# Mutating a minibinder against Bacillota arginyl-tRNA synthetase

The target was arginyl-tRNA synthetase from Bacillota, possibly a single domain of it.

Target sequence: MDTKRTIAERIQTIVPELDQEQIVNLLEIPKNSDMGDLAFPAFSLARILRKAPQMIAADIAEKLDKTGFEKIEAVGPYINFFLDKKASLLMF

Starting binder: MKTAAEKLLEIIDELIEIAKEEGRGEKSAKLLKEYVEEYAEEIDNNPELLKSVIKDVRAFAKQQSSKEEIIKEKLKKVAKEFGAEDVVEELEKE

A model of the two together, with the target as the first chain:
């Protein structure tokens, strides 16, 4: 399963104005893993949604389907995605 | 003589160059530049927007750049110069 496409599909459900390929191309790997495994820079949406980036990040993070992720959190203008590593460790 | 938006754009241009060198975050840095360019007049005339944009640039740098401490210090100078000094405490948070 392509984690980036899963995120893109879920974000597009909330923000239908976006193309899934745009979302995939905007996903970033933070320089430190304690900021998540992937991140979405919500300031990329400010022009389209006419909202402050931190409000966009908070709104999307609240609404996102979090199934399959350890957590999804908004930090400022970023939505940070933490992949579910506990499920792997607990499968024995 | 430079406005707050113009100084922020110079900082973002530095971040774009760092992103190219490090191979991380170039696309999002360019989108941040486009955001500041589009709202430059509002940034220069709305102190709350200026503070919000300073925090957005800081957050990008912290998330994607090895030079985030240098960028933080430049952002603090912009905040002090343009009457947004109360954001300086927020810039120091980790």
């Amino acid at each position: 399963m392509d984690t980036k496409r899963t995120i893109a599909e879920r974000i597009q459900t909330i923000v239908p104005e976006l193309d899934q390929e745009q979302i995939v191309n905007l996903l970033e790997i933070p320089k430190n893993s304690d900021m998540g495994d992937l991140a979405f820079p919500a300031f990329s949406l400010a022009r389209i949604l006419r909202k402050a980036p931190q409000m966009i990040a908070a709104d999307i993070a609240e609404k996102l389907d979090k199934t399959g992720f350890e957590k999804i959190e908004a930090v400022g203008p970023y939505i940070n995605f933490f992949l579910d590593k506990k499920a792997s460790l607990l499968m024995f | 003589m430079k406005t707050a938006a113009e100084k922020l754009l110079e900082i973002i241009d530095e971040l774009i160059e760092i992103a190219k060198e490090e191979g991380r975050g170039e696309k999002s840095a360019k989108l941040l530049k486009e955001y500041v360019e589009e709202y430059a007049e509002e940034i220069d005339n709305n102190p709350e927007l200026l503070k919000s944009v300073i925090k957005d640039v800081r957050a990008f740098a912290k998330q994607q750049s090895s030079k985030e401490e240098i960028i933080k210090e430049k952002l603090k100078k912009v905040a002090k110069e343009f009457g947004a000094e109360d954001v300086v405490e927020e810039l120091e948070k980790e």

All structures and binding effects here were model predictions, so experiments might show something different.

## Design 1: K62R

K62R was predicted to be harmless but brought no gain, so the starting binder remained the incumbent. In the binder's third helix, Lys62 lay against target Met35 and hydrogen-bonded through its backbone to target Lys31. Arginine did the same, as might be expected of another long, positive side chain on the same backbone.

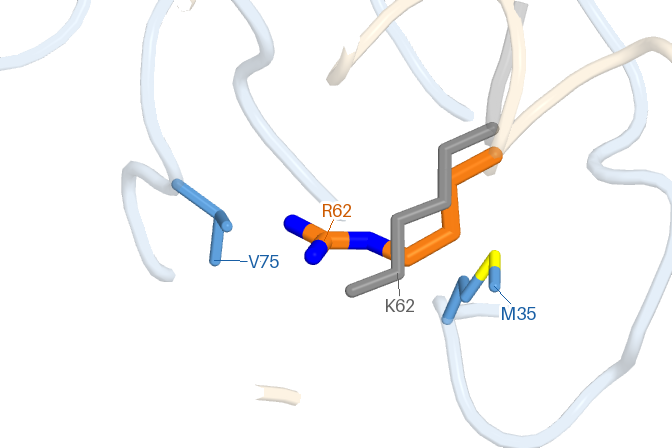
K62R beside target Met35 and Val75, with the old side chain gray, the new one orange and target residues blue. Here and below, any dashes link polar atoms that lie close in one sampled model; the text follows the consensus of the predictions, so the two can differ.

## Design 2: L32A/Y39F/F60Y/K77E

Together, L32A/Y39F/F60Y/K77E were predicted to be helpful, and this design became the incumbent. In the binder's second helix, Ala32 kept leucine's contact with target Phe43, while Phe39 settled against target Arg47 and Arg50, which tyrosine had only grazed. Binder Tyr60 likewise turned a marginal contact with target Tyr78 into real packing. Position 77 had no steady target contact either way.

Elsewhere, binder Asp56 gained contact with target Phe43, while binder Ala59 lost its packing against target Pro77. Better aromatic packing may explain the gain, but no mutation was isolated.

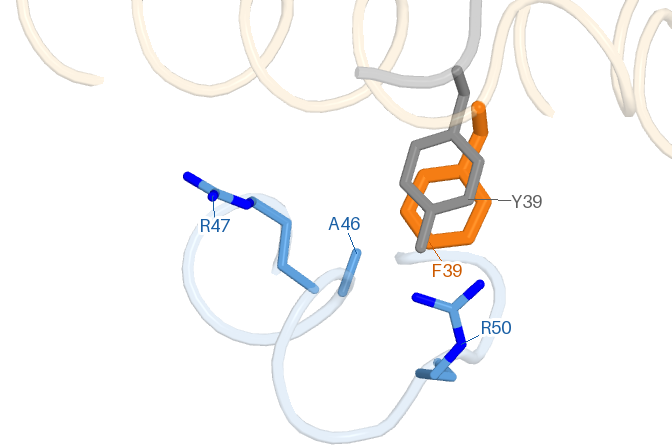
Y39F with target Ala46, Arg47 and Arg50.

## Design 3: S52N

S52N came out as harmless in the prediction, leaving the incumbent in place. Binder Ser52, in the third helix, had hydrogen-bonded to target Gln54 through both backbone and side chain. Asparagine kept the backbone bond and otherwise simply rested against Gln54, suggesting that the hydroxyl was dispensable. Contacts with target Arg50 also disappeared at no evident cost.

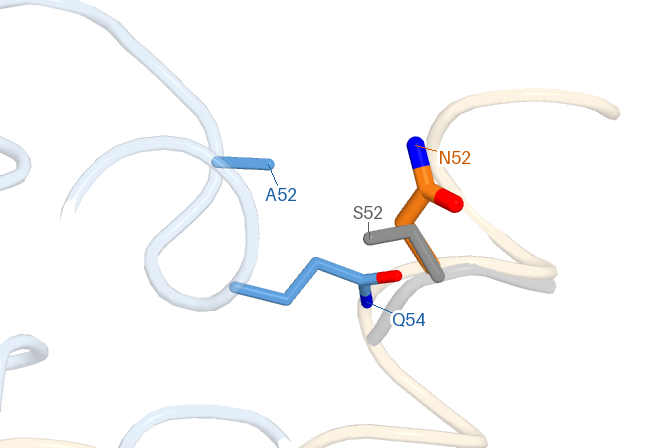
S52N next to target Ala52 and Gln54.

## Design 4: E38D

E38D was predicted to be helpful and was carried forward. Glu38, in the binder's second helix, had formed salt bridges with target Arg47 and Arg50. Aspartate, one methylene shorter, paired only with Arg47, and binder Tyr35 gained contact with target Phe43. The shorter acid may have kept the useful charge pairing while letting the helix sit better.

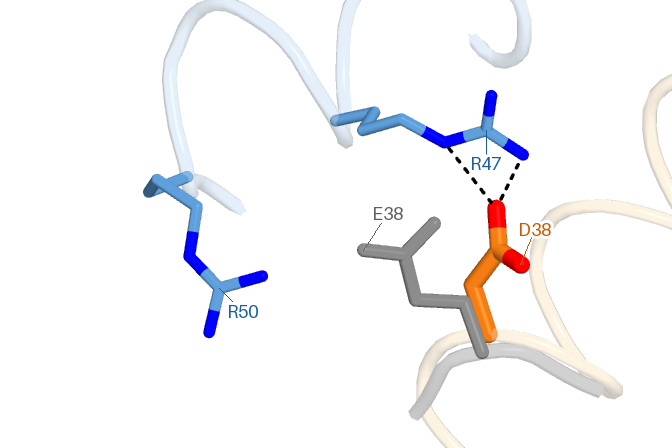
E38D with target Arg47 and Arg50.

## Design 5: S28V/Q63I

The prediction for S28V/Q63I was that it would be very harmful, and it was dropped. Binder Ser28 had hydrogen-bonded to target Glu28 and Tyr78, whereas valine offered only packing against target Pro41. Binder Ile63 preserved glutamine's contacts with target Pro30, Met35 and Tyr78 and the backbone bond to Lys31, but lost the hydrogen bond to target Asn80. Stripping partners from these polar groups probably hurt, though the blame could not be divided.

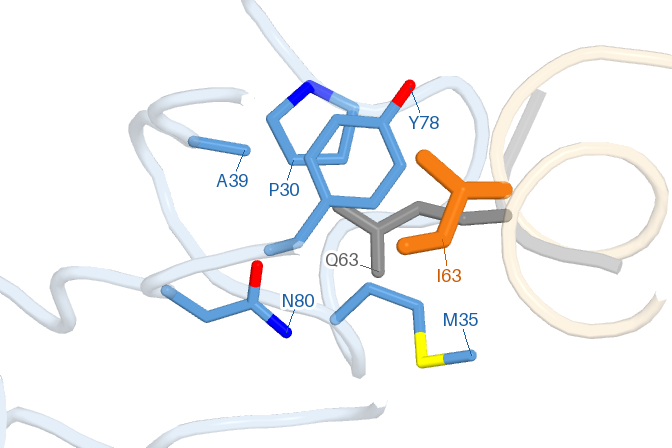
Q63I among target Pro30, Met35, Ala39, Tyr78 and Asn80.

## Design 6: L31A/A59G

L31A/A59G, predicted to be helpful, gave the next incumbent. Binder Leu31 had leaned on target Pro41 and Ser44, and alanine touched target Phe43 instead. Position 59 only skimmed target Pro77 and Tyr78 before and after. Binder Asp56 also gained contact with target Pro53, and binder Gln64 a hydrogen bond to the backbone of target Lys31. Less bulk may have allowed a closer fit, despite glycine's usual cost in a helix.

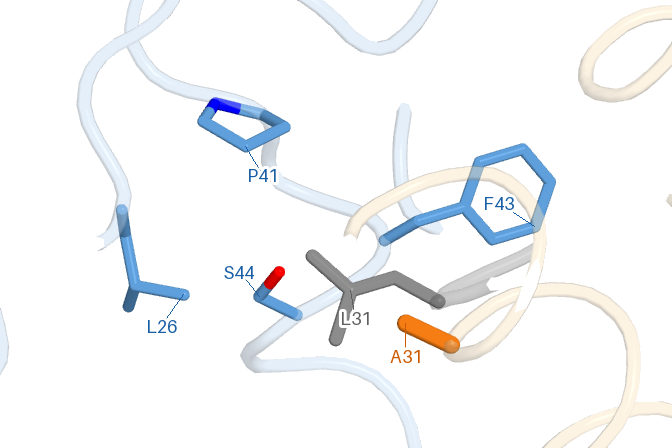
L31A near target Leu26, Pro41, Phe43 and Ser44.

## Design 7: Q64M

Q64M was predicted to be harmful and was not kept. At the end of the binder's third helix, Gln64 had hydrogen-bonded to target Glu28 and the backbone of target Lys31. Methionine lay against target Pro30 and Tyr78 but made neither bond. The two side chains are similar in size, which pointed to the amide as the useful feature.

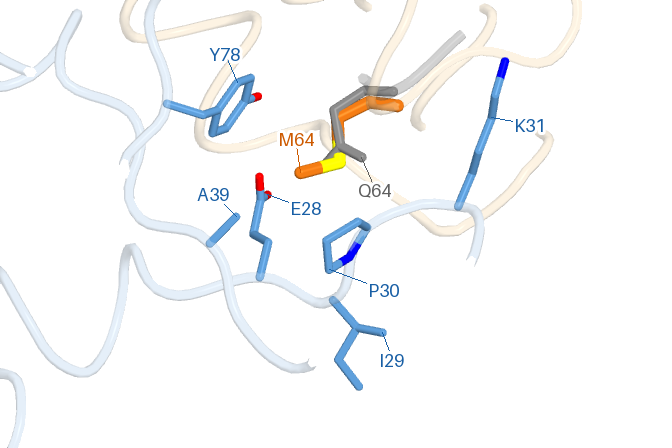
Q64M with target Glu28, Ile29, Pro30, Lys31 and Tyr78.

## Design 8: R24Y/S65N

The loop mutations R24Y/S65N were predicted to be harmful, so the incumbent stood. Binder Tyr24 kept arginine's contact with target Lys31 and added a hydrogen bond to target Glu28. However, binder Asn65 lost serine's backbone bond to Lys31, and binder Lys62, Gln63 and Gln64 lost their bonds to that residue too. Releasing this target loop probably outweighed the additions, which included a salt bridge from binder Glu22 to Lys31.

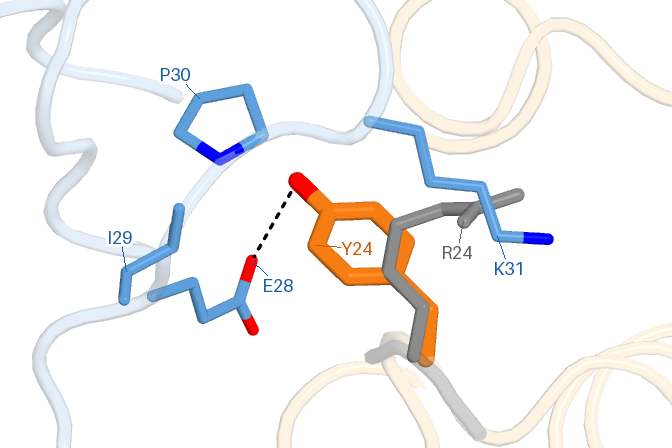
R24Y alongside target Glu28, Ile29, Pro30 and Lys31.

## Design 9: S28F/D38W/D56W/Q63G

S28F/D38W/D56W/Q63G was predicted to be severely harmful and was discarded. On the binder, Phe28 traded hydrogen bonds to target Glu28 and Tyr78 for packing, Trp38 gave up the salt bridge to target Arg47, and Trp56 lost the hydrogen bonds to target Gln54. Binder Gly63 shed nearly all of glutamine's contacts. The large rings still touched the target, but apparently could not make up for the combined losses.

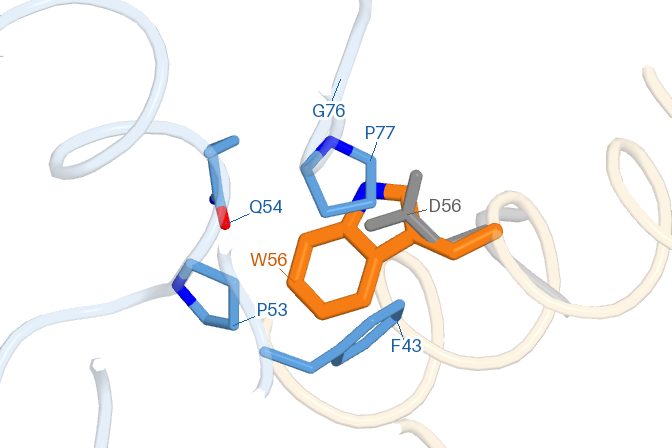
D56W with target Phe43, Pro53, Gln54, Gly76 and Pro77, the old binder superimposed on the new pose.

## Design 10: D38V/V57P

With D38V/V57P, the predicted effect was very harmful, and neither mutation was kept. Binder Val38 only brushed target Arg47, where aspartate had made a salt bridge. Position 57 hardly met the target either way, but proline lacks the backbone NH that a helix needs and may have distorted the third helix. The binder shifted on the target, and its Ser28 lost hold of target Pro41 and Tyr78.

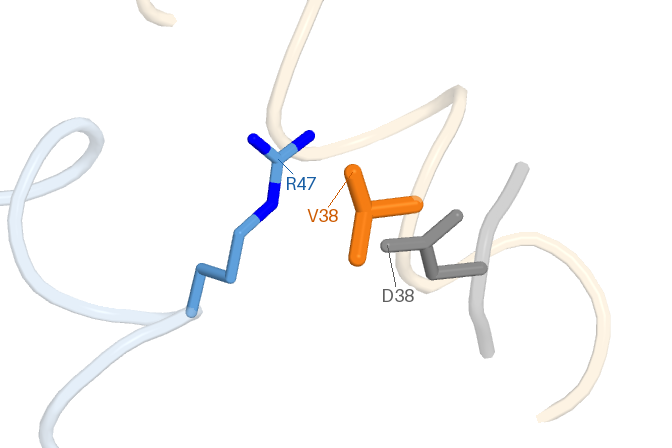
D38V beside target Arg47.

## Design 11: A32L/Q64H

A32L/Q64H was predicted to be harmful, leaving the incumbent unchanged. The restored binder Leu32 touched target Phe43, as alanine had. Binder His64 stayed against target Tyr78 but lost glutamine's hydrogen bonds to target Glu28 and Lys31. Binder Ser28 and Ser52 also lost bonds, to target Glu28 and Gln54 respectively. The resemblance to Q64M made histidine a plausible cause, although leucine could have contributed.

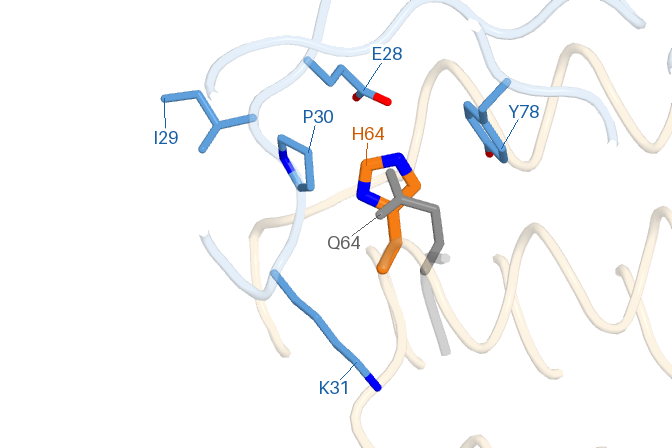
Q64H among target Glu28, Ile29, Pro30, Lys31 and Tyr78.

## Design 12: M1G/K93A

M1G/K93A, at the two ends of the binder, was predicted to be helpful and became the incumbent. Neither position had a steady target contact before or after. Binder Phe39 gained packing against target Arg47, but the contacts did not explain how these mutations helped.

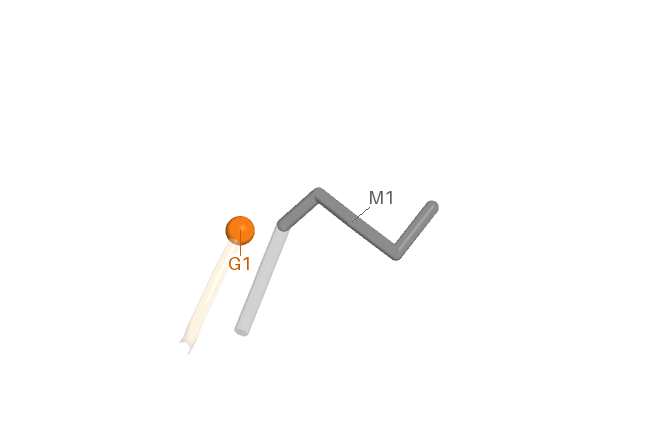
M1G, with no target residue near enough to show.

## Design 13: F39Y/S52P

F39Y/S52P was predicted to be harmless, with no advantage over the incumbent, which stayed. Binder Tyr39 kept phenylalanine's contact with target Ala46 and hydrogen-bonded to its backbone, but no longer lay against target Arg47. Binder Pro52 retained the backbone bond to target Gln54 without serine's side-chain bond. As with S52N, the hydroxyl seemed optional.

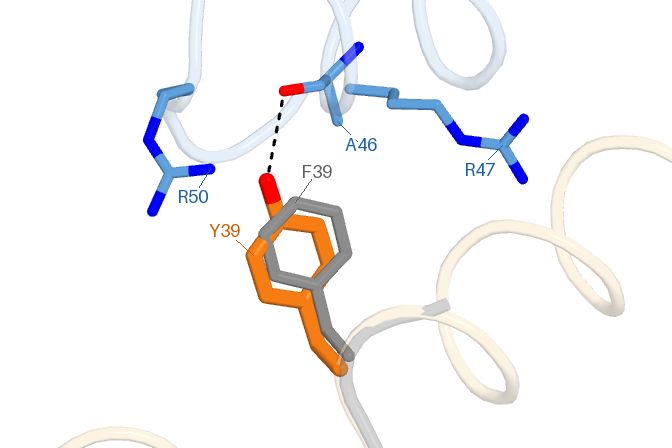
F39Y near target Ala46, Arg47 and Arg50.

## Design 14: A32E/F39M/S52T/A61F

The combination A32E/F39M/S52T/A61F was predicted to be highly harmful and was dropped. The binder could not be placed reliably on the target, so there were no new contacts to interpret. Binder Ala32 had faced target Phe43, and burying a charge against that ring was one possible problem. Losing the ring of binder Phe39 beside target Ala46 and Arg47, or either of the other mutations, could also have mattered.

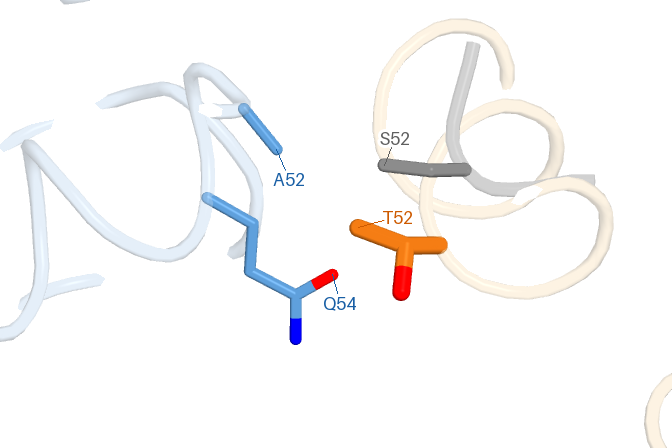
S52T with target Ala52 and Gln54.

## Design 15: Q64K

On its own, Q64K was predicted to be very harmful, and the incumbent held. Binder Gln64 had hydrogen-bonded to target Glu28 and the backbones of target Ile29 and Lys31. Lysine formed a salt bridge with Glu28, kept the Ile29 bond and touched target Tyr78, but lost the Lys31 bond. Binder Phe39 and Tyr60 lost packing as well.

An amide can both donate and accept hydrogen bonds, whereas lysine's charged tip only donates. Since methionine and histidine also lost the Lys31 bond, this loop seemed to need glutamine's particular reach and bonding pattern.

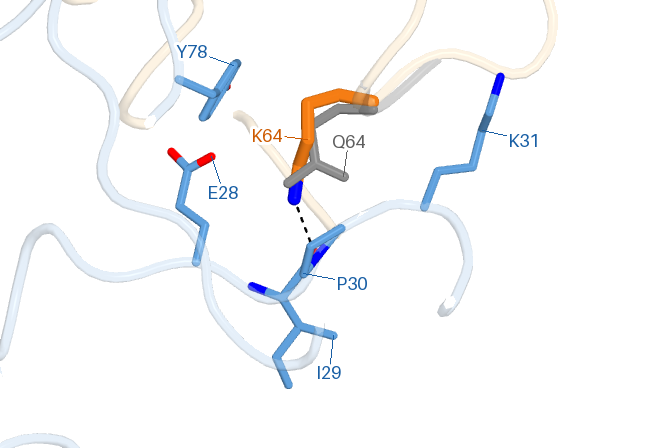
Q64K beside target Glu28, Ile29, Pro30, Lys31 and Tyr78.

## Design 16: K27Q/F39Y

K27Q/F39Y made little predicted difference: it was harmless, but was not adopted. Binder Gln27 kept lysine's hydrogen bond to the backbone of target Asn25 and added contact with target Leu26. Binder Tyr39 left target Ala46 and Arg47 and only grazed Arg50, while binder Glu34 picked up a salt bridge to Arg47. These gains and losses may have cancelled out.

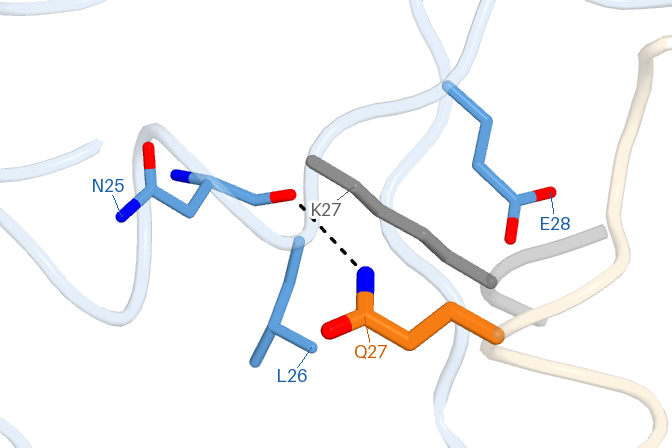
K27Q with target Asn25, Leu26 and Glu28.

## Design 17: D56L

D56L was predicted to be strongly harmful and was rejected. Binder Asp56, in the third helix, had nestled among target Phe43, Pro53, Gln54 and Pro77, hydrogen-bonding to both the backbone and side chain of Gln54. Leucine touched the same residues but could make neither bond. Binder Ser52 also lost its backbone bond to Gln54, and binder Phe39 lost its packing. Despite the largely nonpolar surroundings, the carboxylate appeared to anchor this part of the interface.

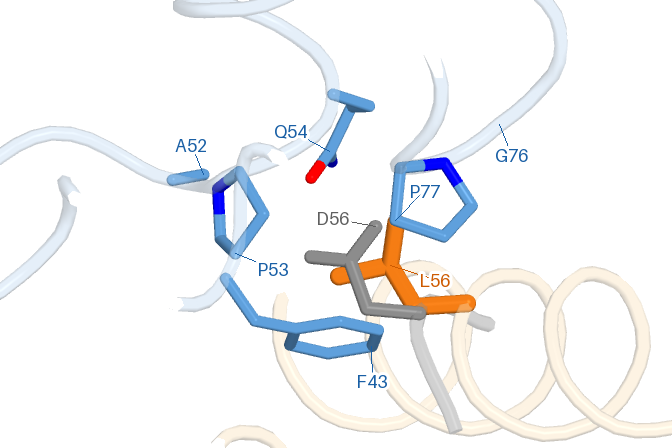
D56L among target Phe43, Pro53, Gln54 and Pro77.

## Design 18: Y35L/K62L

Predicted to be harmless, Y35L/K62L roughly matched the incumbent without replacing it. Binder Leu35 kept tyrosine's contacts with target Ala46 and Pro53 but not Phe43, so a smaller hydrophobic group seemed adequate. Binder Leu62 preserved the backbone bond to target Lys31. As with K62R, the side chain there appeared to matter little.

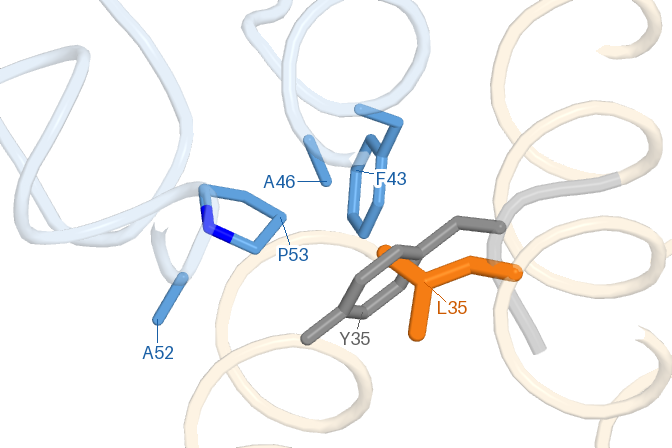
Y35L near target Phe43, Ala46, Ala52 and Pro53.

## Design 19: Y35Q/D56E/Y60A/E68Q

Y35Q/D56E/Y60A/E68Q was predicted to be very harmful and was not kept. No trustworthy bound arrangement emerged, leaving only the old contacts as clues. Binder Tyr35 and Tyr60 had both met target Phe43, binder Asp56 had held target Gln54, and binder Glu68 had been peripheral. Removing both rings while lengthening the acid may have undermined packing and hydrogen bonding together.

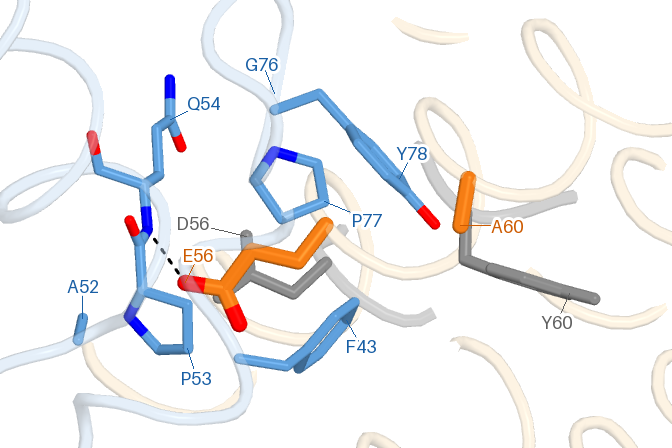
D56E and Y60A with target Phe43, Pro53, Gln54, Pro77 and Tyr78.

## The final incumbent

Design 12 was the best overall, and was predicted to be a large improvement on the starting binder. It carried M1G/L31A/L32A/E38D/Y39F/A59G/F60Y/K77E/K93A.

Final sequence: GKTAAEKLLEIIDELIEIAKEEGRGEKSAKAAKEYVEDFAEEIDNNPELLKSVIKDVRGYAKQQSSKEEIIKEKLKEVAKEFGAEDVVEELEAE

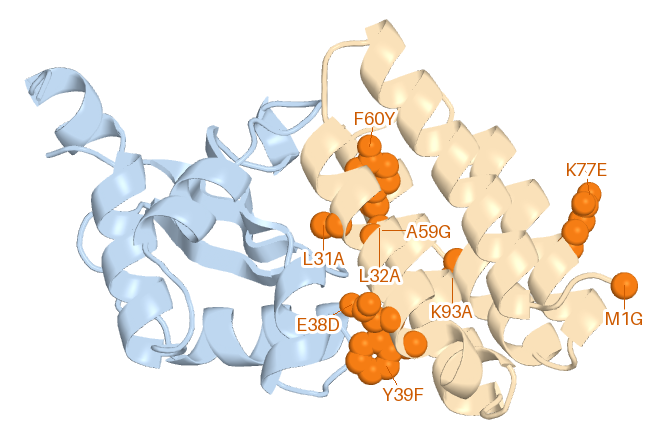
The final complex, with the target pale blue, the binder pale orange and side chains that differ from the start as orange spheres.

## What this target wants from a binder

The predictions most clearly favored two polar anchors, each tested by single mutation: binder Asp56 against target Gln54, and binder Gln64 against the target loop from Glu28 to Lys31. They also favored keeping the backbone bonds from binder positions 62, 63 and 65 to target Lys31, and preferred aspartate to glutamate at binder position 38, opposite target Arg47. Binder Ser28 (to target Glu28 and Tyr78) and Gln63 (to target Asn80) looked valuable too, though they were only mutated in combinations.

Around target Phe43, Ala46 and Tyr78, the favored binder combined small residues at 31, 32 and 59 with larger packing groups at 35, 39 and 60. That evidence also came from grouped mutations. Binder positions 27, 35, 39, 52 and 62 tolerated some variety.

The predictions argued against replacing the polar anchors with hydrophobic side chains, even when packing survived, and against trading glutamine for lysine at 64, even with a new salt bridge. Less certainly, they disfavored proline at 57, a charge at 32 and removing both tyrosines beside target Phe43.